# Substitutions in an antibody Fv against a heavy metal transporter

The target is a heavy metal transporter from Pseudomonadota.

Target sequence: MFTLKVSGMTCGGCINAVTRAIQAQDSQAQVQVDLATQLVNLETRLSPELAAQLITDAGFPVSQ

Starting heavy chain (HC) and light chain (LC), each numbered sequentially: VH: QVQLVQSGAEVKKPGASVKVSCKAFGYTFTDHILHWVRQAPGQGLEWVGWILPIDGDTRYAQKFQGRVTMTRDTSISTAYMELSRLRSDDTAVYYCARANNSLNQALDSWGQGTMVTVSS VL: DIQMTQSPSSVSASVGDRVTIACQASQYVDNFLNWYQQRPGKAPQLLIYKTSSLHSGVPSRFSGSGSGTDFTLTINSLQPEDFATYYCQQGYDIPFTFGGGTKLEIK

Structure prediction before any mutation:
């Protein structure tokens, strides 16, 4: 489990987009998005680096 | 024990500005998005915008863009909505409402509302 | 913007009746659909979130269903305190629009 700081997430559609970006590469991933804090908590086999890249590519910048 | 307490009713003339406050009690202010929603007399609910208290980031409905400014002061757990260049169709009750991430960001607590009347 | 259409705009019903209120989104909103109850002179109160989950303290006679664009609030065995206006709201995309409201009048 790890947490990424993400920006630009404003709505339920954003939650879906982030979730789908991860689950396309790990269908069993658990993705929890907190819109108030802009944090994404992940239980996944993906590395933090790959997860950050997938979320960034979906249009949501990830800070380190 | 969550409570949102808003400032009192305002009467304004067209062209003026109004600033409504919303003080939060009973929760960690920076952990929840705060929304502003208005209701004209006898009408439905209209979303105005929201603010992230943690960093001050905002989003506004397009019809209010350029006339509304939402701010907060985290040291006193208070949010503000300022609406400028008022016109008669801005007459409404203005609510602040807290979103809850555990309830899929639904608005689980609302302020009592602030009546803003714009009359010539 | 996603338009939220509620029907009917008003309904009269008797205590004990079953009342159904429809809410339709102009675009897909998944399950990001909430229902609020507003009694006269009061602020709205959360009734149902995530389409079908009852908020704490809401009686089990209230239920929500639907998905995507078509949603329903149902009140089973209507009680006198259910006289109010009901609003749906989508949380899928900004602006987070509300339906036009349904005023429930008790005969």
């Amino acid at each position: 489990m790890f947490t990424l700081k993400v920006s630009g997430m404003t709505c339920g559609g954003c939650i879906n987009a982030v979730t789908r970006a991860i689950q396309a590469q790990d269908s069993q991933a658990q993705v929890q998005v907190d819109l108030a804090t802009q944090l994404v908590n992940l239980e996944t086999r993906l590395s933090p680096e790959l997860a950050a890249q997938l979320i960034t590519d979906a249009g949501f910048p990830v800070s380190q | 024990q969550v409570q949102l307490v808003q400032s009192g009713a305002e009467v304004k003339k067209p062209g003026a500005s109004v600033k409504v406050s919303c003080k939060a009690f009973g929760y960690t202010f920076t952990d929840h998005i705060l929304h502003w929603v208005r209701q004209a007399p006898g009408q439905g609910l209209e979303w105005v915008g929201w603010i992230l208290p943690i960093d001050g980031d905002t989003r506004y409905a397009q019809k209010f863009q350029g006339r509304v400014t939402m701010t907060r002061d985290t040291s006193i757990s208070t949010a503000y909505m300022e609406l400028s260049r008022l016109r008669s169709d801005d007459t409404a009750v203005y609510y602040c409402a807290r979103a809850n991430n555990s309830l899929n960001q639904a608005l689980d607590s609302w302020g009592q509302g602030t009546m803003v009347t714009v009359s010539s | 913007d996603i338009q939220m259409t509620q029907s009917p705009s008003s309904v009269s019903a008797s205590v004990g009746d079953r009342v159904t209120i429809a809410c339709q989104a102009s675009q897909y909103v998944d399950n990001f659909l909430n229902w609020y109850q507003q009694r006269p002179g009061k602020a709205p109160q959360l009734l149902i979130y995530k389409t079908s989950s009852l908020h704490s303290g809401v009686p089990s006679r209230f239920s929500g269903s639907g998905s995507g664009t078509d949603f329903t609030l149902t009140i089973n065995s209507l009680q006198p305190e259910d006289f109010a206006t009901y609003y749906c709201q989508q949380g899928y995309d900004i602006p987070f629009t509300f339906g036009g409201g349904t005023k429930l009048e008790i005969k």

All structures and binding effects here are predicted by computation, not measured in a laboratory.

## The contacts around target T10, G12 and A36

The first variant changes H to I at HC position 32 and R to Y at HC position 59. The histidine only grazes target A36, while the arginine rests against target T10. With both substitutions in the sequence, predicted affinity is lower, so the starting sequence remains the working design. HC I32 keeps the marginal contact, but HC Y59 makes no lasting contact with the target. A rigid ring may fit here less well than a flexible side chain, although either substitution could be responsible.

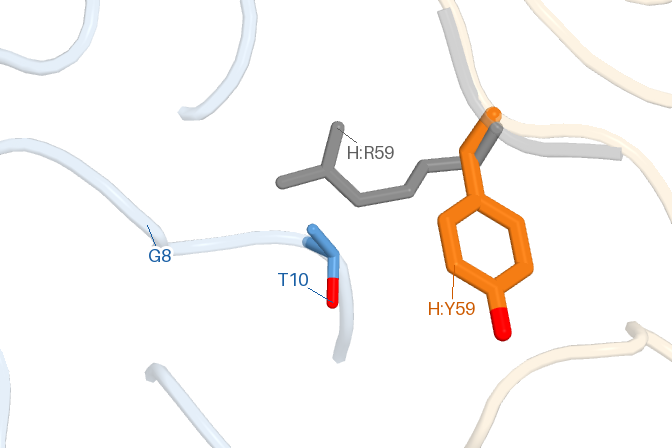
R to Y at HC position 59, with the old side chain in gray, the new one in orange, and target G8 and T10 in blue. Throughout, dashed lines are the polar contacts of just the one model drawn; the description keeps to bonds found in a majority of the models.

The next variant changes I to G at HC position 33 and Y to E at LC position 92. The isoleucine lies against target L35 and A36; the tyrosine covers target G12 and G13 and forms a backbone hydrogen bond with G13. This binder is predicted to fall far short of the working design and is set aside. It cannot be placed reliably on the target, so its contacts are unknown. Both substitutions remove nonpolar surface, a plausible cause.

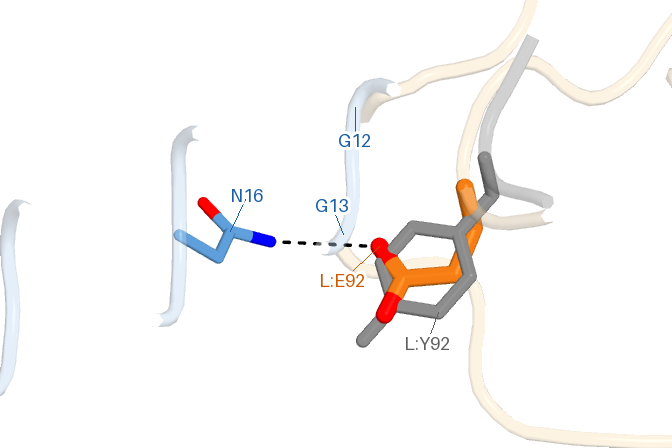
Y to E at LC position 92, with target G12, G13 and N16.

Another variant combines H to M at HC position 32, Y to E at LC position 28 and F to Q at LC position 32. The histidine brushes target A36, the tyrosine has no stable target contact, and the phenylalanine sits on target G12. Together these seem to diminish predicted affinity greatly, and none is kept. No dependable binding arrangement emerges. Losing the ring over target G12 is a reasonable suspect, since glycine leaves backbone exposed for a flat side chain to cover.

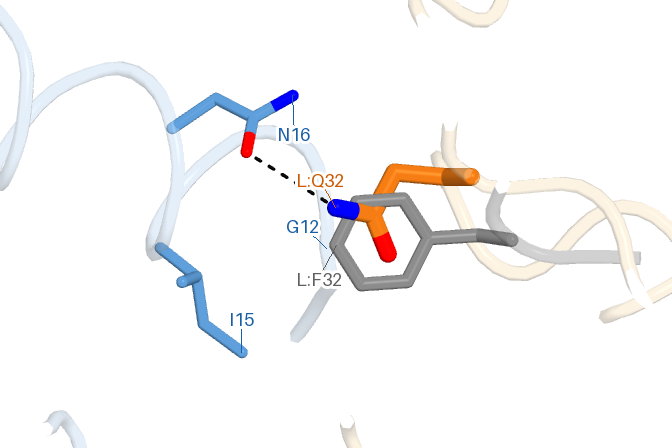
F to Q at LC position 32, with target G12, I15 and N16.

## The HC face around target L35

I to V at HC position 33 is paired with W to Q at HC position 50. The isoleucine contacts target L35 and A36, and the tryptophan presses against target T10. Once this variant is adopted, the binder is expected to bind more tightly, and it becomes the working design. HC V33 preserves the isoleucine's contacts with a smaller side chain, while HC Q50 scarcely reaches target T10. No added contact explains the gain; a smaller, polar residue may simply be easier to accommodate beside the threonine.

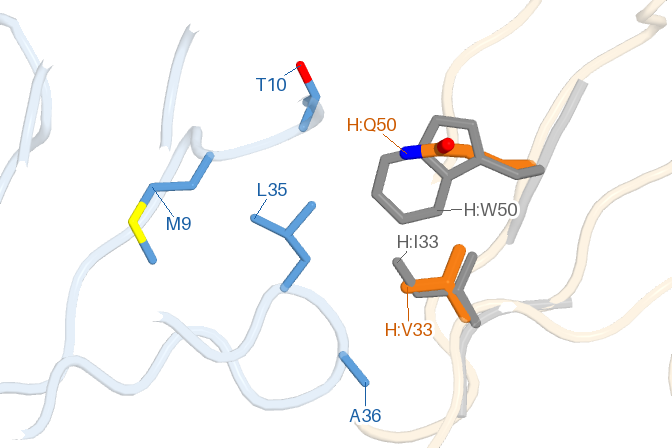
I to V at HC position 33 and W to Q at HC position 50, with target M9, T10, L35 and A36.

The following variant changes H to Y at HC position 32 and Q to L at HC position 105. The histidine skims target A36, and the glutamine leans on target L35. The binder bearing both is predicted to engage the target more tightly than the working design does, and both are carried forward. HC Y32 stays peripheral, whereas HC L105 reaches target C11 and I15 as well as L35. Leucine probably suits this hydrophobic patch better than a polar amide, though the tyrosine may also contribute.

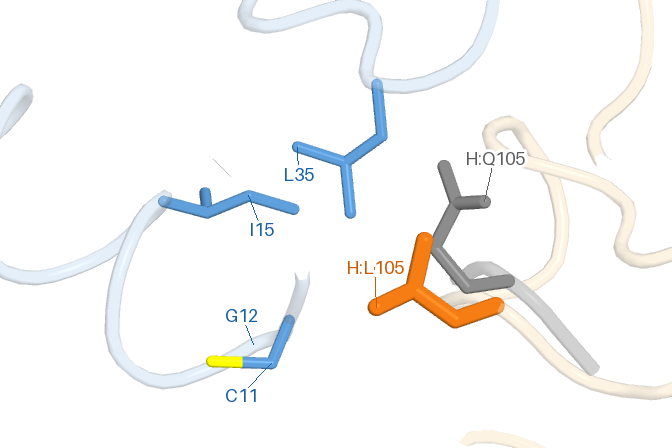
Q to L at HC position 105, with target C11, G12, I15 and L35.

## The loops around the target helix

T to G at HC position 30 and V to G at HC position 33 accompany Y to L at LC position 92. The threonine lightly touches target A36 and T37, the valine meets target L35 and A36, and the tyrosine lies over target G12 and G13, bonding to the latter through its backbone. The prediction for this set is a much worse binder, and the working design stands. The modelled complex is too uncertain to interpret. As in the earlier variant with glycine at HC position 33, LC Y92 is also replaced, so the effects cannot be separated.

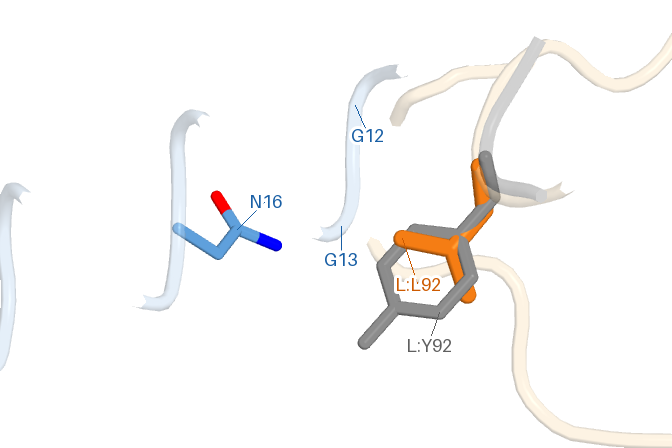
Y to L at LC position 92, with target G12, G13 and N16.

A single substitution changes G to A at LC position 91, where the backbone hydrogen-bonds to that of target G12. Once alanine is in the sequence, computed affinity is higher, and it joins the working design. The same bond persists, and no new contact accounts for the gain. Alanine is less flexible than glycine and may steady the loop in its binding shape.

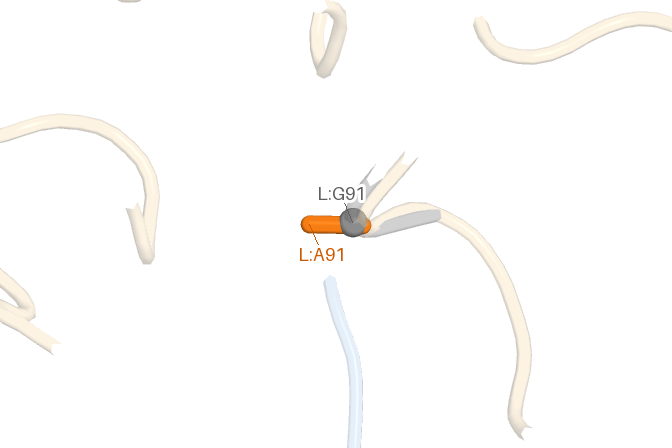
G to A at LC position 91, with no target residue near enough to be drawn.

The next variant changes Y to T at HC position 32, L to I at HC position 105 and Y to H at LC position 92. HC Y32 grazes target A36, HC L105 contacts target C11, I15 and L35, and LC Y92 covers target G12 and G13. In the predictions this binder greatly underperforms the working design, and it is dropped.

HC T32 still grazes target A36, but HC I105 misses target I15, and LC H92 leaves target G12 while keeping its contact and backbone bond with G13. Elsewhere, HC V33 loses target L35, and HC N101 loses the hydrogen bonds it makes in the working design to the backbone of target V33 and L35. The altered side-chain shapes may shift how the whole binder sits.

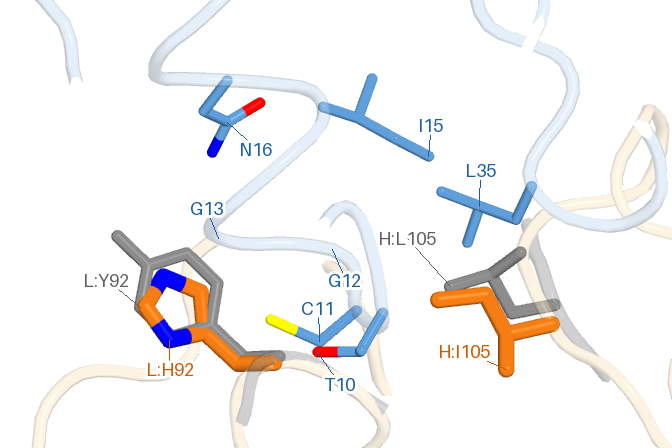
Y to H at LC position 92 and L to I at HC position 105, with target residues including C11, G12, G13, I15 and L35.

## The edges at target T10, N16 and Q38

R to N at HC position 59 comes with L to F at HC position 107 and T to V at LC position 51. Of the old residues, only the arginine has a steady partner, target T10. These substitutions seem to enhance predicted affinity, and all enter the working design. HC N59 only brushes target T10, and HC F107 and LC V51 make no stable target contact. The contacts do not explain the gain, which might arise from packing within the antibody.

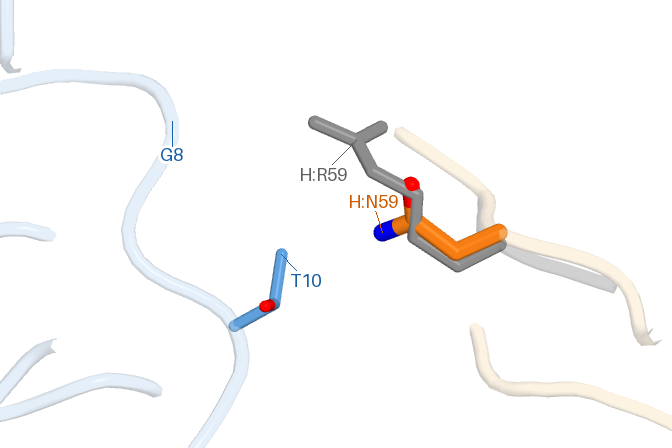
R to N at HC position 59, with target G8 and T10.

Another variant changes L to V at HC position 52, D to L at LC position 30 and F to N at LC position 96. The leucine rests on target Q38, the aspartate hydrogen-bonds to target N16, and the phenylalanine meets target C11. With this set in place, the binder is expected to bind far more loosely, so none is retained.

HC V52 contacts target A36 instead, LC L30 touches target N16 without a hydrogen bond, and LC N96 loses steady contact. HC Q50 gains a bond to the backbone of target T10, but HC I54 leaves target T37 and LC I94 leaves target T10. The scattered losses probably outweigh that gain.

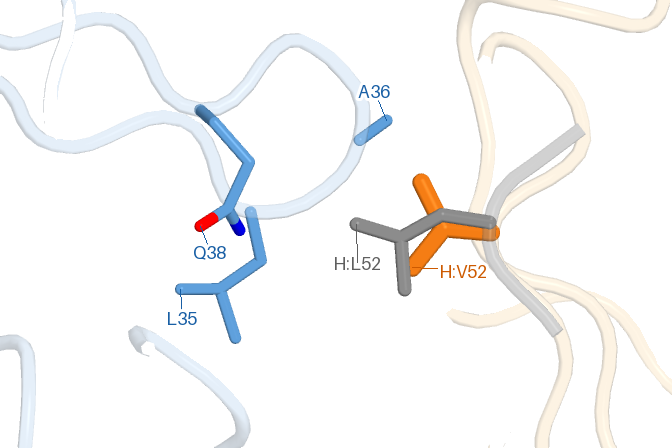
L to V at HC position 52, with target L35, A36 and Q38.

## The target segment from V33 to Q38

N to K at HC position 101 is paired with D to T at LC position 30. The asparagine lies against target D34 and hydrogen-bonds to the backbone of target V33 and L35; the aspartate bonds to target N16. The binder bearing this pair is predicted to engage the target far less tightly than the working design, which stays unchanged. HC K101 forms a salt bridge with target D34 but lacks the backbone bonds, while LC T30 still bonds to target N16. HC Q50 gains a bond to the backbone of target T10, and LC Y92 slips off target G12. Charge pairing appears to be a poor replacement for the short amide's fit to the backbone.

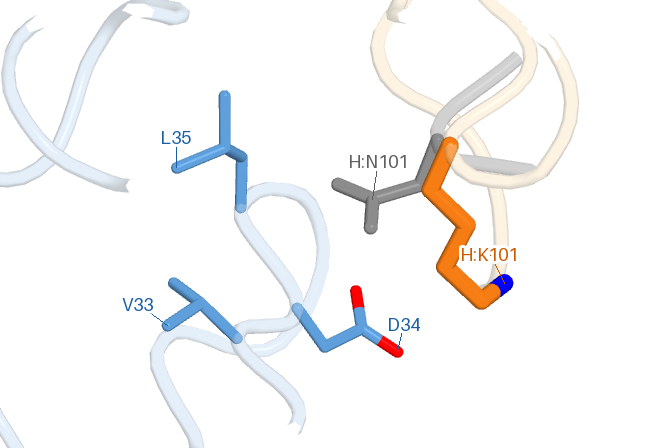
N to K at HC position 101, with target V33, D34 and L35.

N to K at HC position 101 also appears with N to L at HC position 59 and I to E at LC position 94. Beforehand, HC N101 holds the target backbone around D34, HC N59 skims target T10, and LC I94 sits against that threonine. With these in the sequence, computed affinity is much lower, and the variant is discarded. HC L59 now rests on target T10, LC E94 hydrogen-bonds to it, and HC L52 gains target A36, while LC F32 loses target I15. HC K101 again trades backbone bonds for a salt bridge, making it the likely shared cause, though it is not tested alone.

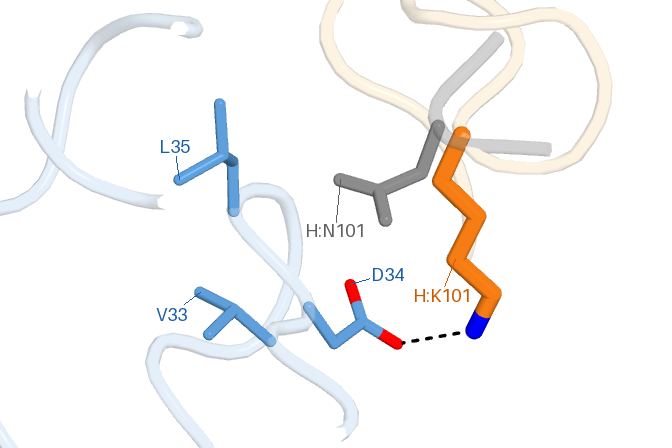
N to K at HC position 101 in this variant, beside target V33, D34 and L35.

The next variant changes D to Y at HC position 31 and L to W at HC position 52. The aspartate grazes target A36, and the leucine contacts target Q38. This binder is predicted to underperform the working design by a wide margin and is not kept. HC Y31 remains marginal, while HC W52 meets target T10 and A36 and bonds to the backbone of target L35. However, HC V33, HC I54 and LC I94 lose their contacts with target L35, T37 and T10, respectively. The bulky ring may make its contacts at its neighbours' expense.

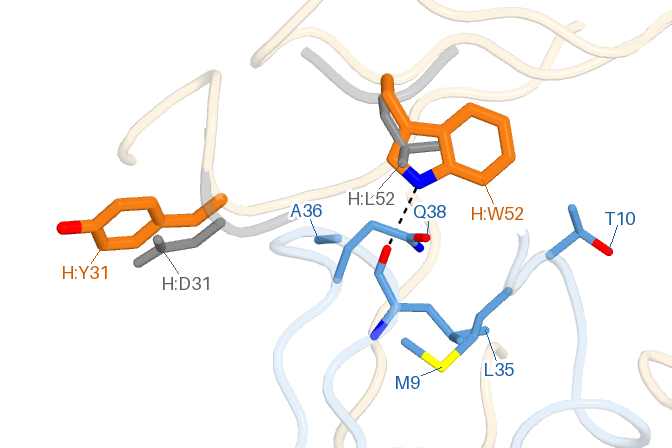
L to W at HC position 52 and D to Y at HC position 31, with target M9, T10, L35, A36 and Q38.

An HC variant combines T to R at position 30, I to V at position 54 and N to L at position 101. The threonine brushes target A36 and T37, the isoleucine rests on target T37, and the asparagine bonds to the backbone of target V33 and L35. The combination seems to diminish predicted affinity sharply and is set aside. HC R30 and V54 keep their predecessors' contacts, but HC L101 only skims target I15, V33 and D34. HC L105 loses target I15 and LC Y92 loses target G12, although HC Q50 bonds to the backbone of target T10. Leucine resembles asparagine in size but lacks its amide, again suggesting that the bonds from HC N101 matter.

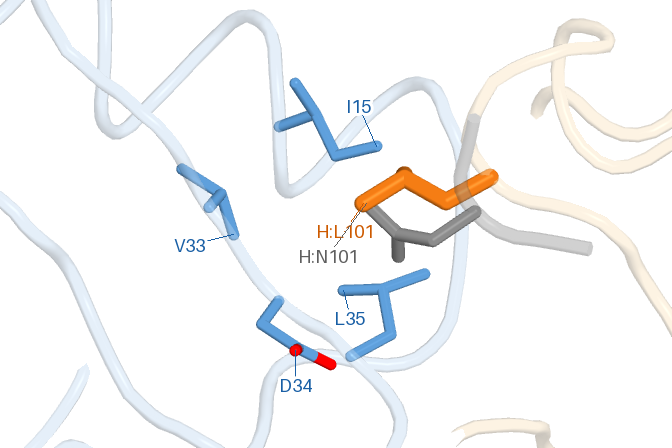
N to L at HC position 101, with target I15, V33, D34 and L35.

## The target loop at T10 and C11

Q to W at HC position 50 restores the starting residue where the glutamine scarcely touches target T10. With this substitution, the binder is expected to bind more loosely, so the glutamine stays. HC W50 presses on target T10 again, showing that closer contact need not help. This isolated change supports glutamine's share in the earlier gain, perhaps because tryptophan crowds the site.

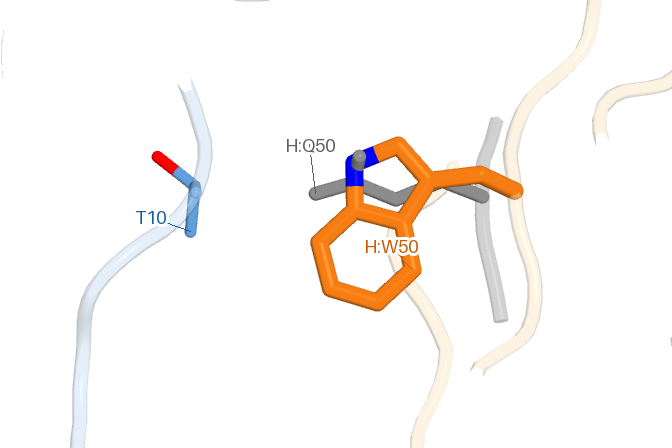
Q to W at HC position 50, with target T10.

F to G at LC position 96 removes the ring that lies against target C11. The prediction for this substitution is a worse binder, and the phenylalanine is retained. LC G96 has no stable target contact, probably leaving a gap beside the cysteine and a more mobile loop.

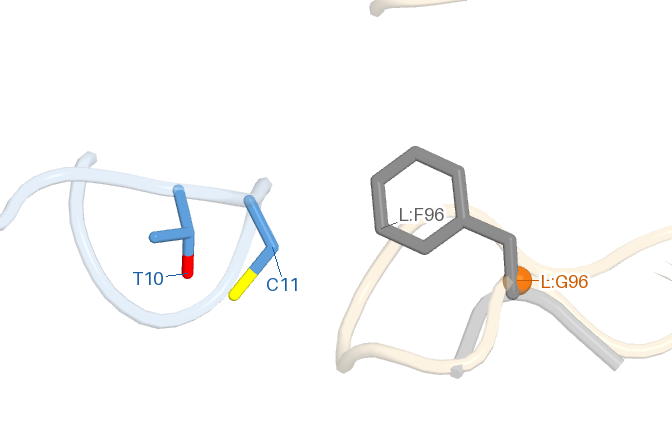
F to G at LC position 96, with target T10 and C11.

## The whole interface

The best design carries H to Y at position 32, I to V at 33, W to Q at 50, R to N at 59, Q to L at 105 and L to F at 107 in the HC, with T to V at 51 and G to A at 91 in the LC. It is predicted to bind far better than the starting design, and its interface is modelled with confidence.

Best design: VH: QVQLVQSGAEVKKPGASVKVSCKAFGYTFTDYVLHWVRQAPGQGLEWVGQILPIDGDTNYAQKFQGRVTMTRDTSISTAYMELSRLRSDDTAVYYCARANNSLNLAFDSWGQGTMVTVSS VL: DIQMTQSPSSVSASVGDRVTIACQASQYVDNFLNWYQQRPGKAPQLLIYKVSSLHSGVPSRFSGSGSGTDFTLTINSLQPEDFATYYCQQAYDIPFTFGGGTKLEIK

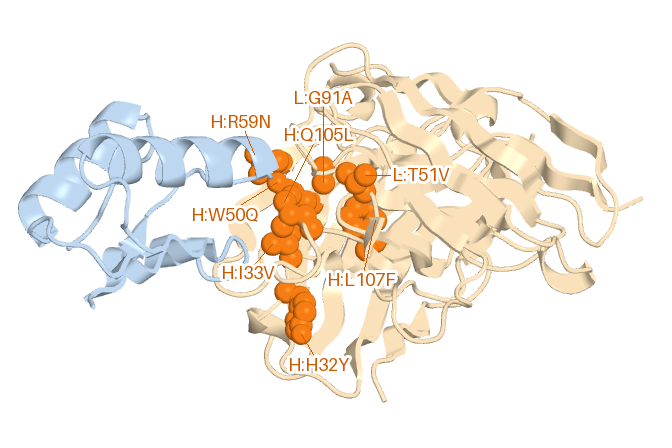
The whole final complex, with the target in pale blue, the binder in pale orange and the side chains that differ from the start as orange spheres.

The predictions favor moderately sized hydrophobic side chains around target L35: HC L105 spanning target C11, I15 and L35, HC V33 on target L35 and A36, and HC L52 and I54 on target Q38 and T37. Beside these, they favor the short amide of HC N101, which bonds to the backbone of target V33 and L35.

At the target helix, the favored design lays aromatic LC F32 and Y92 over the glycines, with backbone bonds from LC A91 and Y92 and a hydrogen bond from LC D30 to target N16. Nonpolar LC I94 and F96 cover target T10 and C11. Single substitutions directly support HC Q50, LC A91 and LC F96; the other preferences are inferred from combined changes.

The predictions argue against tryptophan at HC position 50 or 52, lysine or leucine at HC position 101, glycine in place of a packing side chain, and replacement of the LC aromatic residues at the interface. An added salt bridge or larger contact is not favored when existing backbone bonds and neighbouring contacts are lost with it.